A helix-borne glutamate, set beside a patch of leucine, tyrosine and tryptophan, marks the site on Vibrio cholerae acylphosphatase where a nanobody is modelled to bind. All structures and changes in binding described here come from computation, not experiment.

Target sequence: MEKQCSKFIVSGHVQGVGFRYHTSHQGLKLGLTGYAKNLNNGDVEVVACGTPERLEELYLWLQEGPKTASVRQVRRLSSELEHDYQGFEIL

Starting nanobody: QLQLVESGGGLVQAGGSMRLSCAASRNLSSYLVGWHRQAPGKQRELVAKIVGERINYADSVKGRFTISRDNTKNTVYLQMNSLKVEDTAVYYCAALLLASGKPYWGQGTQVTVSS

Folding the sequences together gives this model.
């Protein structure tokens, strides 16, 4: 399986509730690299890179997130971007 | 060890309706359950999810699809109305165990909407 990157836009009550920290932890646990970043509109942008299988697992996890968050929607965007991330950062 | 089996897919004319079923080997009350779909050449996407009393839909299916749960039968349904050709995809049932975050996927069922 080839390495890919995916971008997810997570909407809901997802800022100020530990969402980025838990997403970073989950991403690293899955062997993914990337970042979780708060957006000005209240969404969180998650970029993750790894195998397609692990990306699907992260996508399913993001549908719930941590108990402190309330995820309404996770939009999945084209994964044509290719970047070398070290670790899974919180931005 | 949760097993999920989808059924109810097939060929349907545009504008038609279809109901998918996801039968589980265990009670689903401790899970987030969702229907995902993957059209040819596209990434898999969530179309509907249910967790406790919360229900959410993808924008592309709001008002046309309804997710529901029957805990006495360990089954989650997706009622699909006003079907469009772009709804053609393999539909997957997925569950996430809330306590651990462990994921489970079914094998999928094909839905084909013809014009």

Numbering is sequential along each chain and follows no antibody scheme. Each design is made from, and compared with, the best so far, called the template.

## Design 1

With Val51Lys/Leu97Asp in place, the binder is predicted to outbind the starting template. In CDR2, Val51 only grazes target Glu64, whereas the longer, positive lysine lies against it and forms a salt bridge. CDR3 position 97 makes no lasting contact before or after. The bridge is a plausible cause, but the swaps are not separated. Both carry forward.

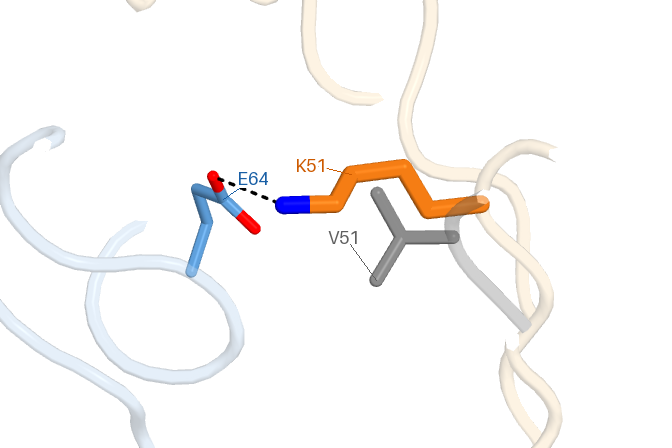
Val51Lys beside target Glu64, with the old side chain gray, the new one orange and the target residue blue. These views use one predicted model apiece and draw its polar contacts as dashes; only those that persist from model to model count as bonds in the text.

## Design 2

On evaluation, Lys49Leu/Pro103His is predicted to bind far more weakly than the template. Lys49 in CDR2 ordinarily hydrogen-bonds to the backbone of target Gln63, while Pro103 in CDR3 rests on target Glu57 and Leu60. Leucine cannot supply that bond, but the variant has no reliable pose from which to assign blame.

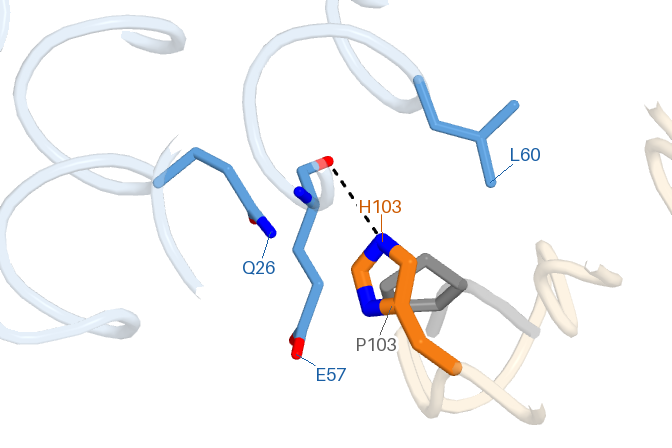
Pro103His with target Gln26, Glu57 and Leu60.

## Design 3

Should Leu96Asn be made, predicted recognition of the target deteriorates sharply. In the template, this CDR3 leucine sits against target Trp61 and Glu64. The variant cannot be placed confidently, but a polar amide is probably a poor substitute for hydrocarbon beside the tryptophan ring.

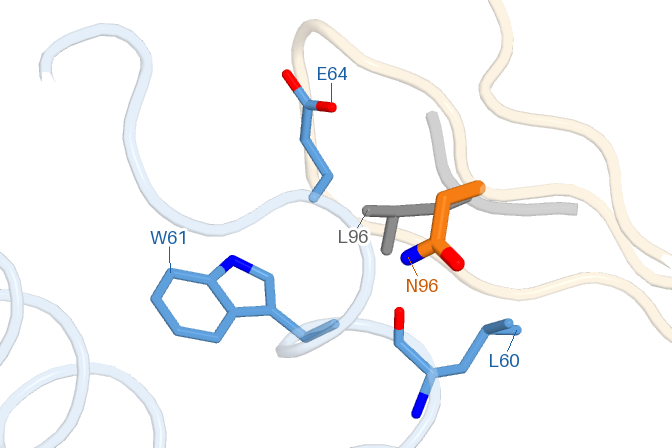
Leu96Asn with target Leu60, Trp61 and Glu64.

## Design 4

The Leu32Arg/Pro103Gly variant shows essentially unchanged predicted binding and is not kept. In CDR1, arginine preserves leucine's contact with target Gln63 and Glu64, adding a salt bridge to Glu64 and a hydrogen bond to the target's Leu60 backbone. Gly103 gives up most of proline's contact, and the binder's Gly101 backbone bonds to target Gln26. Gains and losses may cancel.

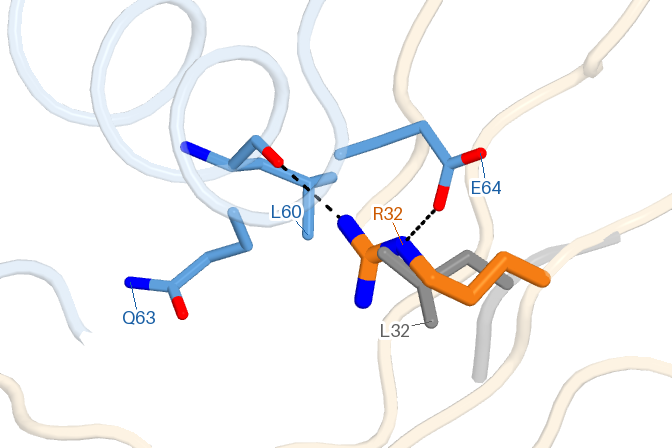
Leu32Arg with target Leu60, Gln63 and Glu64.

## Design 5

The predicted effect of Lys49His is improved target engagement, and this design becomes the template. Histidine loses lysine's bond to the target's Gln63 backbone and merely brushes that residue, while binder Leu46 also loses contact with it. These contacts do not explain the gain.

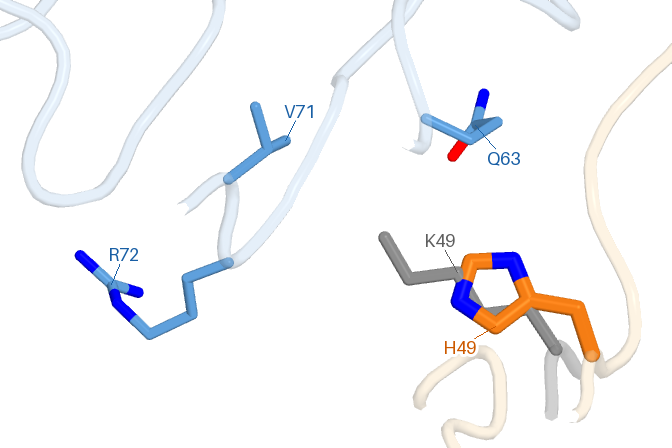
Lys49His with target Gln63, Val71 and Arg72.

## Design 6

The net prediction for His49Lys/Pro103Gly is improved binding, and both swaps carry forward. The restored lysine bonds to the backbones of target Gln63 and Val71. Glycine leaves target Glu57 and only skims Leu60. Because this design differs from Design 1 solely by Pro103Gly, glycine accounts for the advance over that earlier template, perhaps by letting CDR3 settle more freely.

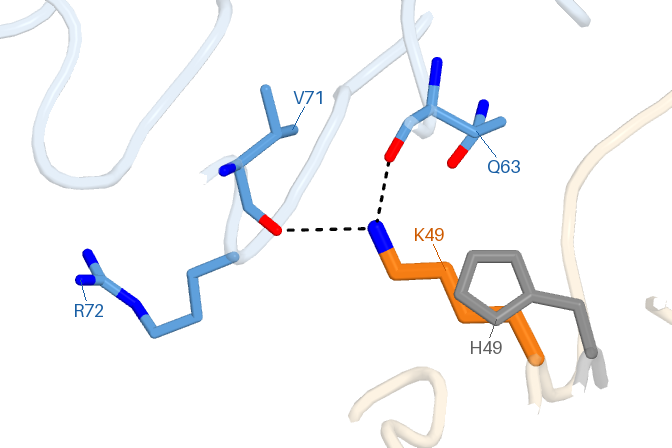
His49Lys with target Gln63, Val71 and Arg72.

## Design 7

With Leu32Gln/Lys49Ser in place, the binder is expected to fall far short of the template. Gln32 retains little of leucine's contact with target Gln63 and Glu64, and the short serine loses lysine's backbone bonds. Binder Arg54 finds target Glu64 and Val71, and binder Asn56 finds Arg72, apparently without making up the loss.

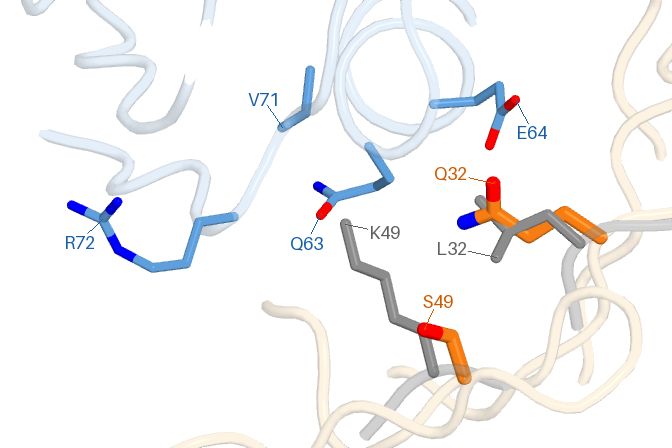
Leu32Gln/Lys49Ser with target Gln63, Glu64, Val71 and Arg72.

## Design 8

Evaluation of Lys51Val/Asp97Leu predicts much weaker binding than the template's. This reversal of Design 1 removes the salt bridge from position 51 to target Glu64, while position 97 still lacks a stable contact. Binder Arg54 bridges to Glu64 instead, but framework Arg44 releases target Glu56 and Arg76. The result supports Lys51 and Asp97 as a pair.

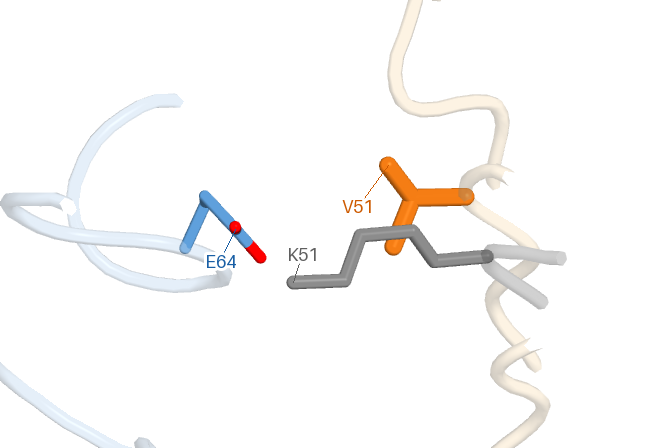
Lys51Val with target Glu64.

## Design 9

If Leu32Ser is made, recognition is expected to deteriorate. Serine still touches target Glu64 and hydrogen-bonds to it, but gives up Gln63. Binder Lys49 gains a salt bridge to Glu64, while Lys51 no longer lies against it. Leucine's broader nonpolar surface seems worth more than the added polar bonds.

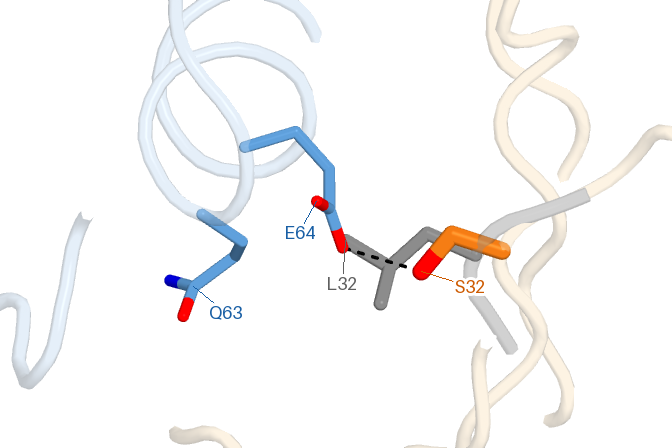
Leu32Ser with target Gln63 and Glu64.

## Design 10

The Lys49Glu/Gly103Phe variant shows greatly reduced predicted binding and has no dependable pose. Glutamate cannot donate lysine's hydrogen bonds to target Gln63 and Val71, and it may be repelled by target Glu64. Phenylalanine adds bulk where glycine just reaches target Leu60. Either swap could be responsible.

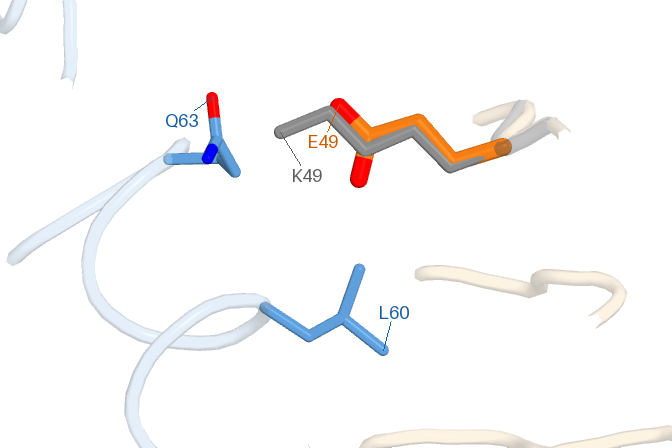
Lys49Glu with target Leu60 and Gln63, the old binder superimposed on the new pose.

## Design 11

Ser100Met leaves modelled target engagement comparable to the template's and is not kept. Both serine and methionine at this CDR3 position barely reach target Lys29, suggesting that the position is peripheral.

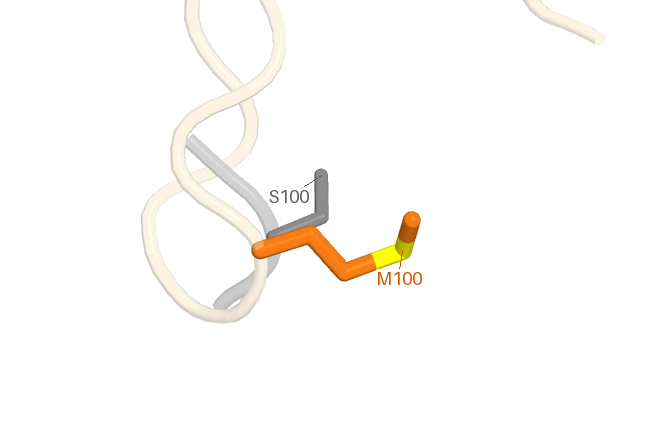
Ser100Met, with no target residue near enough to draw.

## Design 12

The verdict on Leu32Asn is much poorer predicted binding. Asparagine trades leucine's packing against target Gln63 and Glu64 for a hydrogen bond to Glu64. Binder Leu98 also leaves Glu64, and binder Arg44 gains a salt bridge to target Glu56 but loses its bond to Arg76. As with serine, a hydrogen bond appears not to replace close packing.

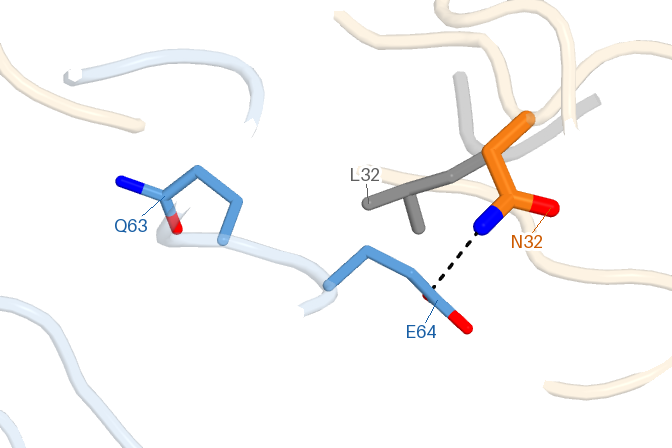
Leu32Asn with target Gln63 and Glu64.

## Design 13

With Asn56Trp in place, the binder is predicted to roughly match the template, which is retained. The CDR2 asparagine hardly meets target Arg72, whereas tryptophan bonds to its backbone and leans on target Gln73. Binder Leu96 gains contact with target Leu60, and binder Arg44 loses contact with target Glu56. The added surface brings no evident benefit.

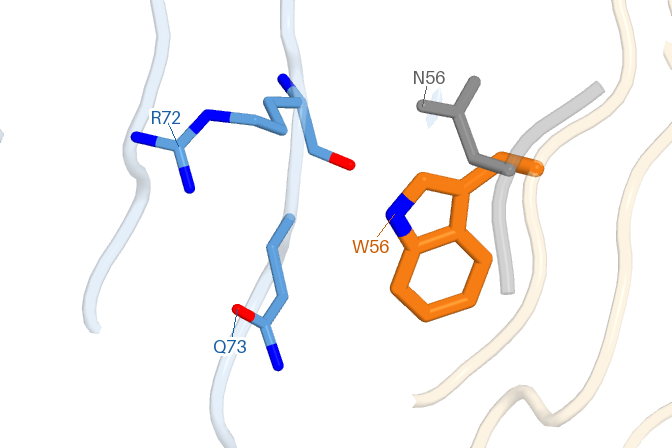
Asn56Trp with target Arg72 and Gln73.

## Design 14

When evaluated, Lys49Tyr/Leu98Arg is predicted to bind about as strongly as the template, and it is not kept. Tyr49 bonds to the target backbone at Arg72 instead of Gln63 and Val71, and binder Lys51 takes over those vacated partners. In CDR3, Arg98 keeps leucine's contact with target Glu64 and adds a salt bridge. This redistribution may compensate for the missing lysine.

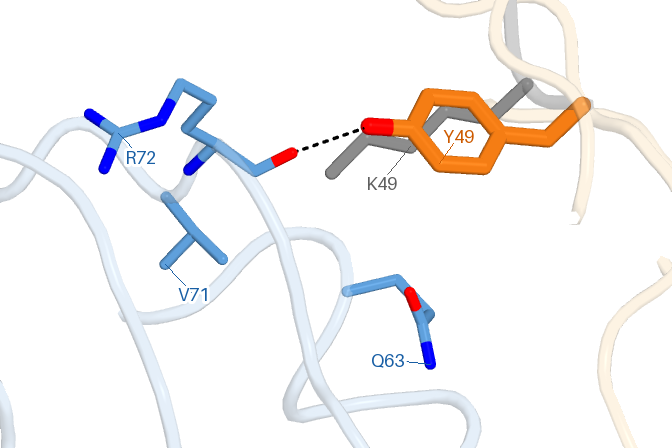
Lys49Tyr with target Gln63, Val71 and Arg72.

## Design 15

Should Lys49Met/Tyr104Gln be made, modelled recognition declines. Methionine has roughly lysine's length but lacks its amine, and the bonds to target Gln63 and Val71 disappear. CDR3 position 104 only grazes target Leu60 with either side chain. Binder Leu32 and Leu96 also lose contact with target Gln63 and Glu64, respectively. The lost bonds are a plausible cause, although neither swap is tested alone.

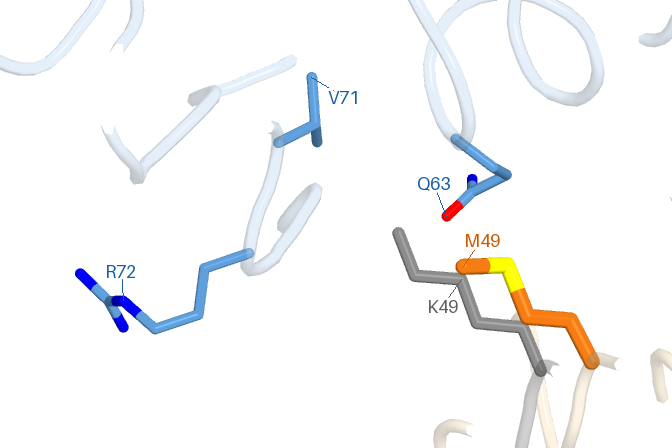
Lys49Met with target Gln63, Val71 and Arg72.

## What the predictions favor

Design 6 is the best overall and carries Val51Lys/Leu97Asp/Pro103Gly. Its predicted binding is far better than the starting nanobody's, with moderate confidence in the modelled interface.

Final sequence: QLQLVESGGGLVQAGGSMRLSCAASRNLSSYLVGWHRQAPGKQRELVAKIKGERINYADSVKGRFTISRDNTKNTVYLQMNSLKVEDTAVYYCAALDLASGKGYWGQGTQVTVSS

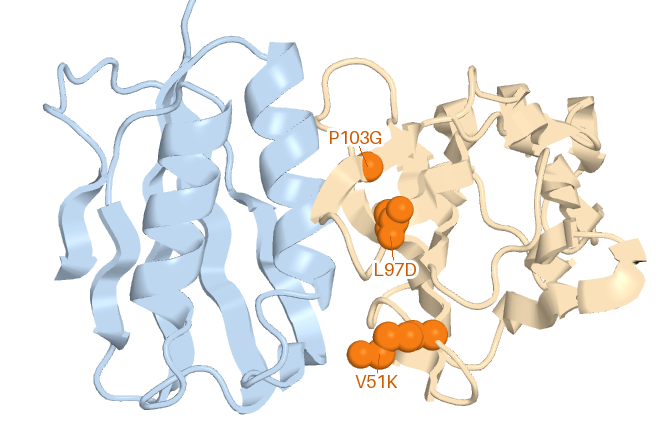
The final complex, with the target pale blue, the binder pale orange and side chains that differ from the start as orange spheres.

The predictions favor a binder that surrounds target Glu64 with nonpolar side chains and offers it a positive partner. Binder Leu32, Leu96 and Leu98 supply the packing, with Leu96 also against target Trp61. Lys51, tested only together with Asp97, supplies the charge. Among positions never varied, binder His36 and Leu46 meet target Tyr59, binder Ala94 and Trp105 cover target Leu60, and binder Gln43 and Arg44 hold target Arg76.

Glycine is favored over proline at binder position 103. At 49, lysine bonds to the target backbone but is not indispensable: histidine does better alongside Pro103, and tyrosine is tolerated alongside Arg98. Designs with leucine, serine, glutamate or methionine there all fare worse, though each carries a second swap. The clearest substitutions to avoid are small polar residues in place of Leu32 or Leu96, while extra bulk at 56 or 100 offers no predicted gain.